# Mutating an antibody against a MoaD/ThiS family protein

The target, a MoaD/ThiS family protein from Bacillales: MVIKVFATFRQIVKGKQVSVEFKDGQTIGQLLQSLIEQFPAFQNELFDEENQLHQHVHVFINGKNIIHGQGLDTILSETDEVALIPPVGGG

The starting antibody Fv: VH: QVQLVQSGAEVKKPGASVKVSCKASGYTLGIDPIHWVRQAPGQGLEWMGWILPEFGMTNYAQKVQGRVTMTADTSTSTAYMDLRSLRSDDTAVYYCARDLELISLDVWGQGTTVTVSS VL: DIVMTQTPLSLSVTPGQPASISCKSSQSLVDPNGNTYLYWYLQKPGQPPQLLIYEVSNRFSGVPDRFSGSGSGTDFTLKISRVEAEDVGIYYCMQDKLNSATFGQGTKVEIK

A model of the two together, with the target as the first chain:
Amino acid sequence: MVIKVFATFRQIVKGKQVSVEFKDGQTIGQLLQSLIEQFPAFQNELFDEENQLHQHVHVFINGKNIIHGQGLDTILSETDEVALIPPVGGG
Amino acid sequence: QVQLVQSGAEVKKPGASVKVSCKASGYTLGIDPIHWVRQAPGQGLEWMGWILPEFGMTNYAQKVQGRVTMTADTSTSTAYMDLRSLRSDDTAVYYCARDLELISLDVWGQGTTVTVSS
Amino acid sequence: DIVMTQTPLSLSVTPGQPASISCKSSQSLVDPNGNTYLYWYLQKPGQPPQLLIYEVSNRFSGVPDRFSGSGSGTDFTLKISRVEAEDVGIYYCMQDKLNSATFGQGTKVEIK
């Protein structure tokens, strides 16, 4: 599964995207855990101390924000496009 | 058919500002960045920065930092580049371009000539 | 910033002969996943730039197979196996590995 990353997240992966281990039918939440295994810095960038997705971190599947659907429980297929955008405004 | 259509040529005096528009058609501006690249007469391509239109998040080249503002209006599918405190060496053709993942800048606008002369 | 250096800056080529353009980056353009953020653009006279090659060696849609890209790490090459009149213009390499992009100086290709 390919995950596109933007802005400060690119500095974590040292590029624009990363391939992460994935099985068809896994959730976006499971994919993000695999990303954290590969890049531990994402733990605190994506999740707060209560293990909830940070409010202003945006996760998109096929151009749609998961907050408008099933959130971290959204089921992925192998052909889905995933994008991670950090909070706007740090500056 | 995906296109980026830019606003027309501008003639400005030193110290003025210019705002160039870039309208997308065939797709809607979203999370994919729009880059701005300029080319002075007889010179190479110079990257100016990008914007993520959905979020208004920007990154500017150091040379234009402090003088440039990039914005976007996703409801009209239009990106904008505003360059202030113009100097004669800002005379250039200004391009917008779509950034599409690992393909990078796959679609370019036709260019907007900005002439700064006293 | 990653500096991109092209050589030569100008080529004068007899039609049907090969051309070769070198591009060197000041830092590796490879990420930990093996993606390499090196691109080639052609700017024909009076036109905006157009994408030729993405990620070192992949021809963009509609680009003739006489164009090929190669290289690794910091050293890259664009080759035109047989230059045609429509290939005249300025060729740029570009990197966009992180949050900024830098272009090489350009290589002007002319027909002799």

HC and LC mark the antibody's heavy and light chains, each numbered sequentially. All structures and binding outcomes here were computed, not measured.

The site had a hydrophobic patch, target F6, F60 and I85, covered by HC loops. Nearby lay the target's positively charged K4, R10, K14 and K16, with LC loops following the stretch from K14 to V18. Each step mutated the template, the best design so far.

## Step 1: HC M57L, E101F and L102R

HC M to L at position 57, E to F at 101 and L to R at 102 left predicted binding about level, so the template stayed. HC F101 added contact with target V2, while HC L57 lost target P86 and V88. Gain and loss may have cancelled.

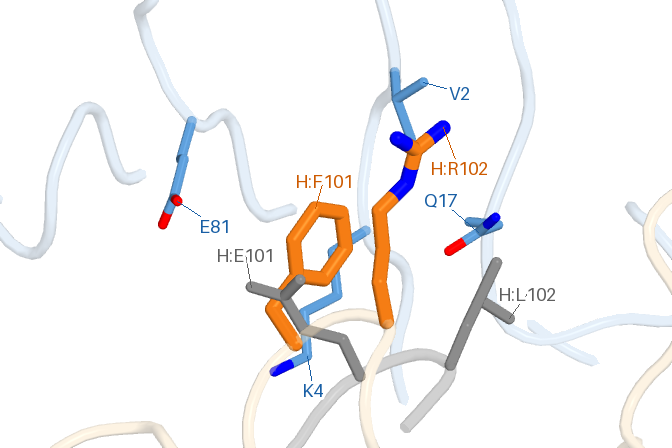
HC E101F and L102R near target V2, K4 and Q17, with old side chains gray, new ones orange and target residues blue. These views use one predicted model apiece and draw its polar contacts as dashes; the discussion ignores those that don't recur across predictions.

## Step 2: HC P33D and E101F

HC P to D at position 33 with E to F at 101 was expected to enhance affinity, and both were kept. HC D33 traded packing against target F6 for a salt bridge to R10. HC F101 lay against target K4 and E81, where the old glutamate may have been repelled by E81. Neither mutation was tested alone.

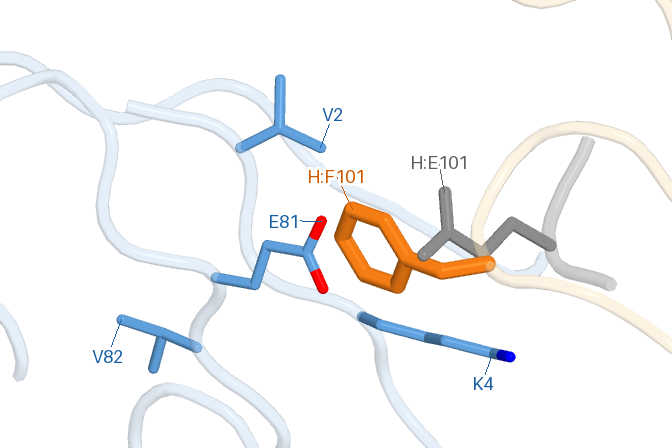
HC E101F beside target V2, K4, E81 and V82.

## Step 3: HC D33E and LC N35F

With HC D to E at position 33 and LC N to F at 35, the design was predicted to bind better and became the template. The longer acid preserved the bridge to target R10. LC F35 gave up a hydrogen bond to target Q17 but still rested against it, perhaps burying more surface. HC D32 also gained a bridge to target K4.

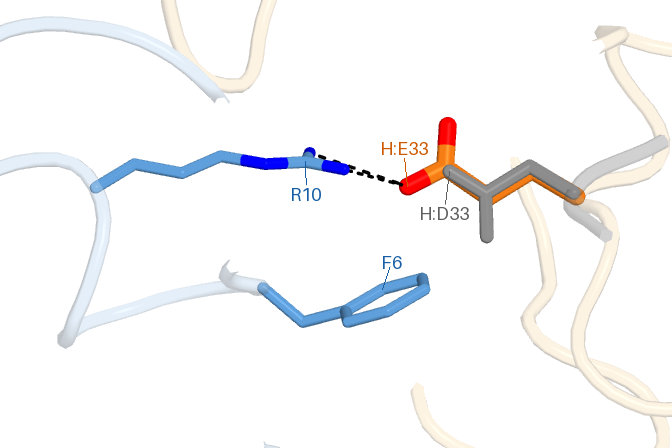
HC D33E beside target F6 and R10.

## Step 4: HC I31D and LC L98R

HC I to D at position 31 plus LC L to R at 98 scored far below the template. The isoleucine had covered target F60 and I85, whereas aspartate only grazed K4 and F6. LC R98 made hydrogen bonds to target R10 and Q11, apparently too little to offset a charge beside the hydrophobic patch.

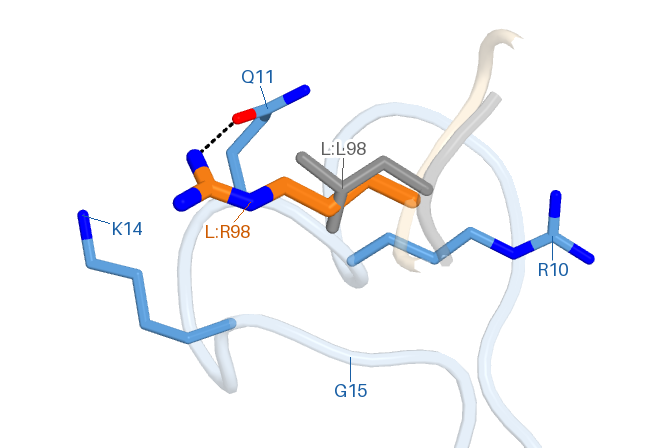
LC L98R among target R10, Q11, K14 and G15.

## Step 5: HC I31V, E33Q and F101E

Predicted binding was far weaker after HC I to V at position 31, E to Q at 33 and F to E at 101. No reliable pose emerged to explain it, though the mutations shortened a hydrophobic side chain, neutralized the partner of target R10 and removed an aromatic ring.

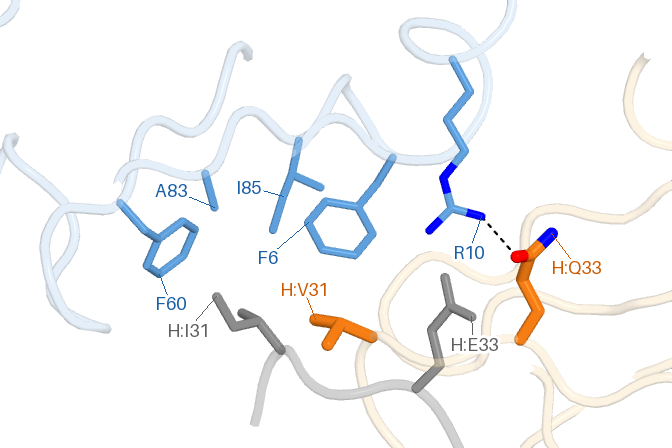
HC I31V and E33Q with target F6, R10, F60 and I85.

## Step 6: LC D31N and D96Q

LC D to N at position 31 and D to Q at 96 scored level with the template and were not kept. LC N31 gained hydrogen bonds to the backbone of target V13 and Q17. LC Q96 touched target K16 without the old salt bridge, suggesting that bridge was replaceable.

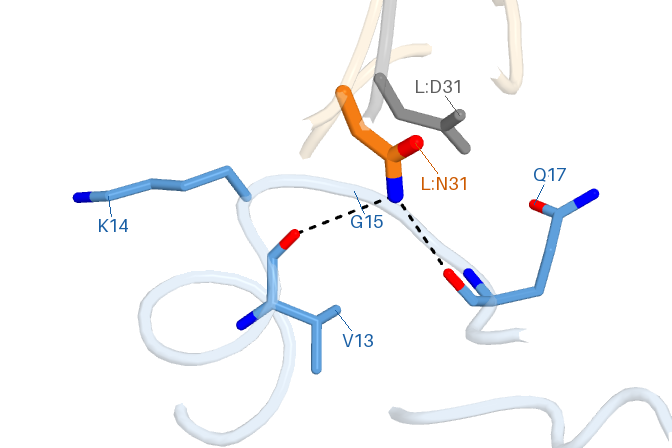
LC D31N near target V13, K14, G15 and Q17.

## Step 7: HC L52F and F101Y

HC L to F at position 52 and F to Y at 101 were expected to reduce affinity sharply. HC F52 still met target F6 and I85, but HC I31 lost I85, possibly through crowding. HC Y101 hydrogen-bonded to target Q17 and left V2. Either mutation could have been responsible.

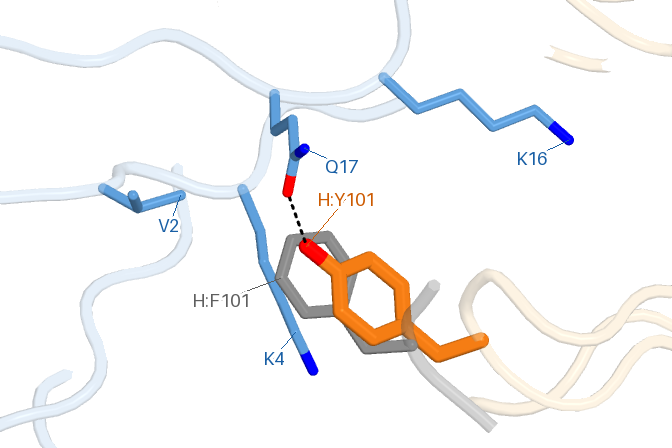
HC F101Y with target V2, K4, K16 and Q17.

## Step 8: HC I31P and E54R

The design with HC I to P at position 31 and E to R at 54 was predicted to bind worse. HC R54 reached target F60 and the G63 backbone, but proline made no lasting contact. Losing the isoleucine's hold on target F60 and I85 probably outweighed the gain.

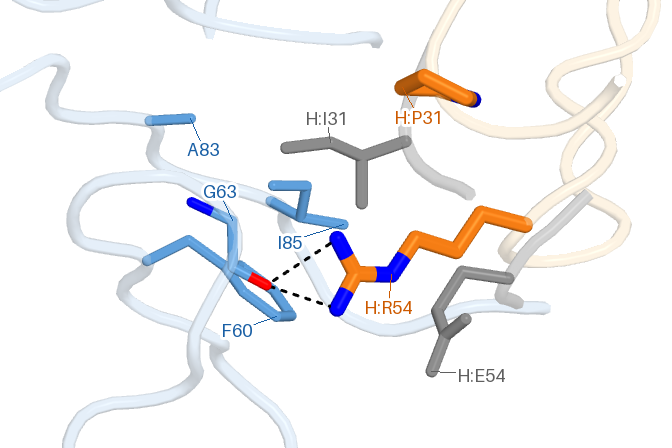
HC I31P and E54R near target F60, G63 and I85.

## Step 9: HC L100S, LC D31S and LC S100T

HC L to S at position 100, with LC D to S at 31 and S to T at 100, scored above the template, and all were carried forward. None did more than brush the target, so direct contacts did not explain the result. The loops may have resettled, since HC D99 replaced HC D32 in bridging to target K4, and HC E33 reached target F6.

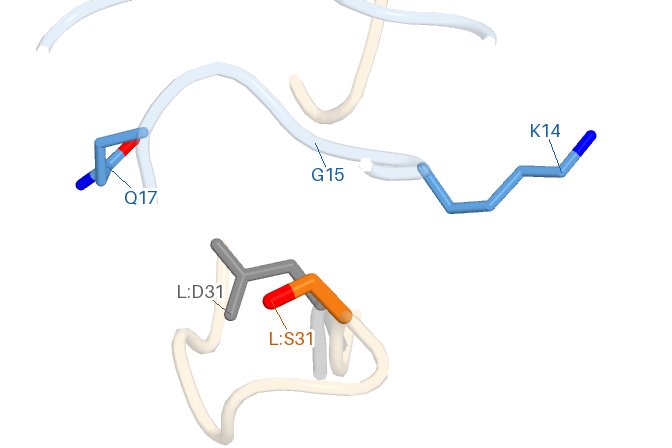
LC D31S beside target K14, G15 and Q17.

## Step 10: HC I31Y and LC N99M

HC I to Y at position 31 and LC N to M at 99 made predicted binding much weaker. The tyrosine reached target G63 but left I85. Methionine still touched target A7, yet could not reproduce the asparagine's hydrogen bonds to the A7 backbone and R10.

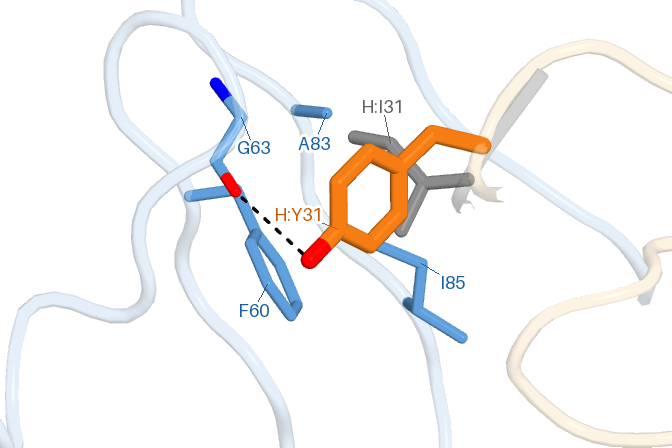
HC I31Y with target F60, G63, A83 and I85.

## Step 11: HC F101L and LC F35L

Changing F to L at both HC position 101 and LC position 35 was expected to reduce affinity. HC L101 kept target K4 but lost E81, and LC L35 kept target Q17 but lost V2 and V18. Leucine seemed too small to span what the rings had covered.

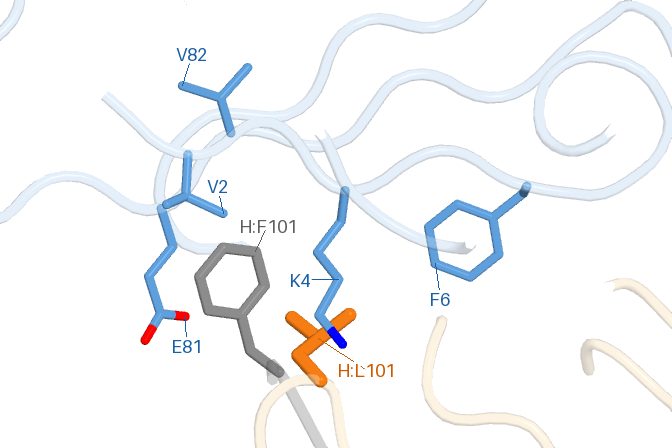
HC F101L near target V2, K4, F6 and E81.

## Step 12: HC E33A and LC Y37L

HC E to A at position 33 with LC Y to L at 37 scored below the template. Alanine abolished the bridge to target R10. Leucine retained packing on target K16 but none of the tyrosine's hydrogen bonds to K16 and Q17. Both losses plausibly mattered.

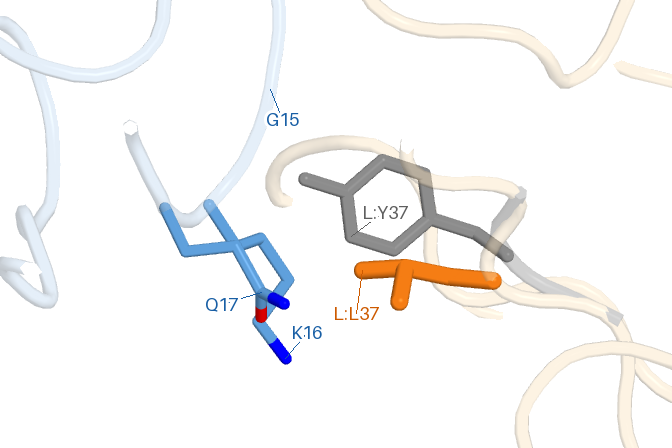
LC Y37L beside target G15, K16 and Q17.

## Step 13: HC F101V and LC D96E

After HC F to V at position 101 and LC D to E at 96, predicted binding was weaker. LC E96 preserved the bridge to target K16, making valine the likelier cause: it exchanged target E81 for F6, while nearby HC D99 lost its bridge to target K4.

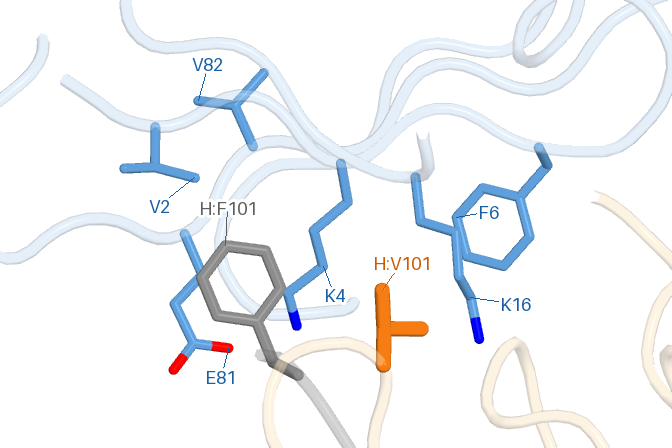
HC F101V among target K4, F6, K16 and E81.

## Step 14: HC I31T, LC P32T and LC N99D

A design carrying HC I to T at position 31, LC P to T at 32 and LC N to D at 99 was predicted to bind far worse. HC T31 still met target F60 and I85, though its hydroxyl may have suited them poorly. LC T32 added a hydrogen bond to target V13. LC D99 formed a salt bridge with target R10 but lost the A7 backbone bond, which needs a donor that aspartate lacks.

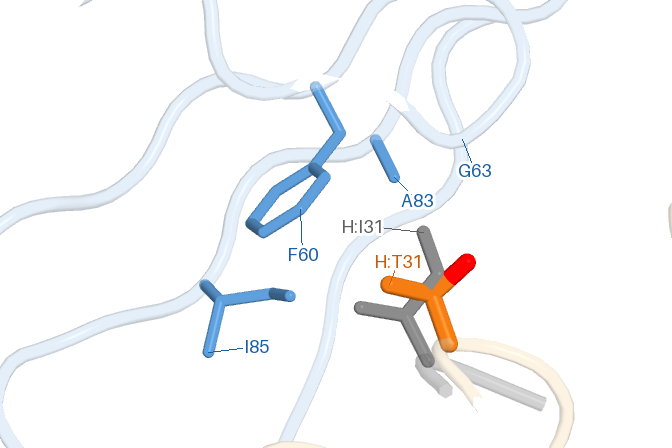
HC I31T near target F60, G63, A83 and I85.

## Step 15: LC E55T and D96H

LC E to T at position 55 and D to H at 96 left expected affinity about the same, and the template stood. LC T55 dropped a hydrogen bond to target Q17. LC H96 replaced the salt bridge to target K16 with a hydrogen bond, again suggesting a neutral polar partner could serve.

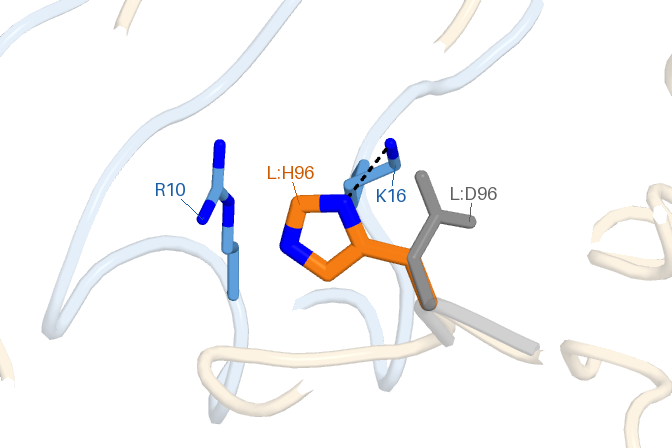
LC D96H with target R10 and K16.

## Step 16: HC F101W and LC L98Q

HC F to W at position 101 with LC L to Q at 98 scored on a par with the template, which was retained. Tryptophan kept target K4 and E81 and added V82, so a larger ring apparently fitted. LC Q98 held target K14 but lost R10.

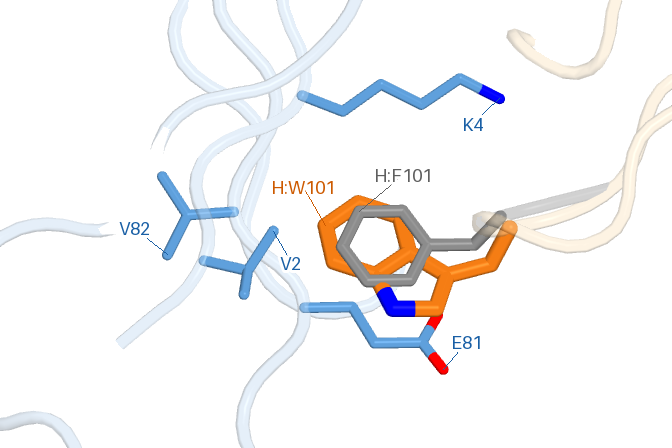
HC F101W beside target V2, K4, E81 and V82.

## Step 17: LC D96A and N99I

LC D to A at position 96 and N to I at 99 were expected to reduce affinity greatly. Alanine lost the bridge to target K16, and isoleucine lost the hydrogen bonds to target A7 and R10. Since steps 6 and 15 had tolerated losing that bridge, LC N99 looked the costlier loss.

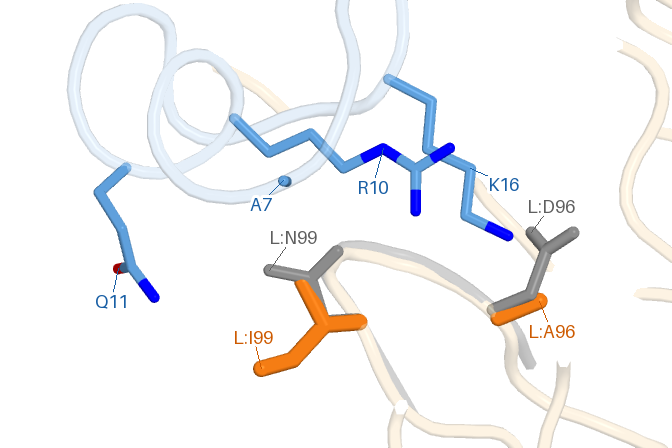
LC N99I and D96A near target A7, R10, Q11 and K16.

## The final design and what the target wants

The best design came from step 9 and was predicted to bind far better than the start. It carried HC E33, S100 and F101, with LC S31, F35 and T100.

Its sequence: VH: QVQLVQSGAEVKKPGASVKVSCKASGYTLGIDEIHWVRQAPGQGLEWMGWILPEFGMTNYAQKVQGRVTMTADTSTSTAYMDLRSLRSDDTAVYYCARDSFLISLDVWGQGTTVTVSS VL: DIVMTQTPLSLSVTPGQPASISCKSSQSLVSPNGFTYLYWYLQKPGQPPQLLIYEVSNRFSGVPDRFSGSGSGTDFTLKISRVEAEDVGIYYCMQDKLNTATFGQGTKVEIK

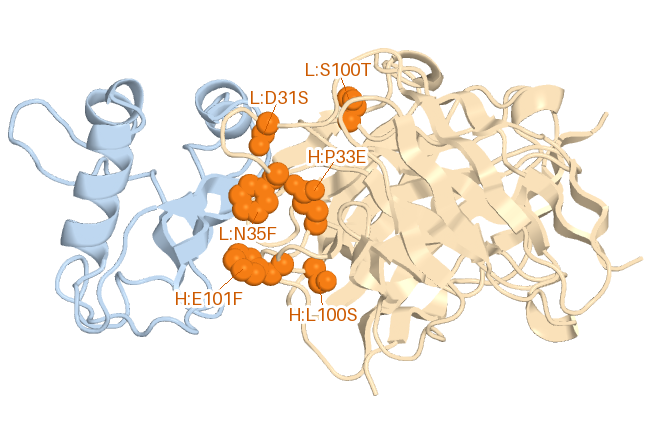
The final complex, with the target pale blue, the antibody pale orange and mutated side chains as orange spheres.

Because mutations came in groups, preferences at single positions remained inferences. On the hydrophobic patch, the predictions favored isoleucine at HC 31, alongside HC L52 and F55. They also favored an acid at HC 33 facing target R10, phenylalanine or tryptophan at HC 101 against target K4 and E81, and phenylalanine at LC 35 over target V2, Q17 and V18.

The favored designs kept hydrogen-bond donors, LC Y37 and N99, against the target's backbone, and HC D99 paired with its lysines. LC 96 was more forgiving, accepting glutamine or histidine. The predictions argued against replacing HC I31 or LC N99, shrinking the aromatic rings, or combining HC F52 with Y101, even when new hydrogen bonds appeared in exchange.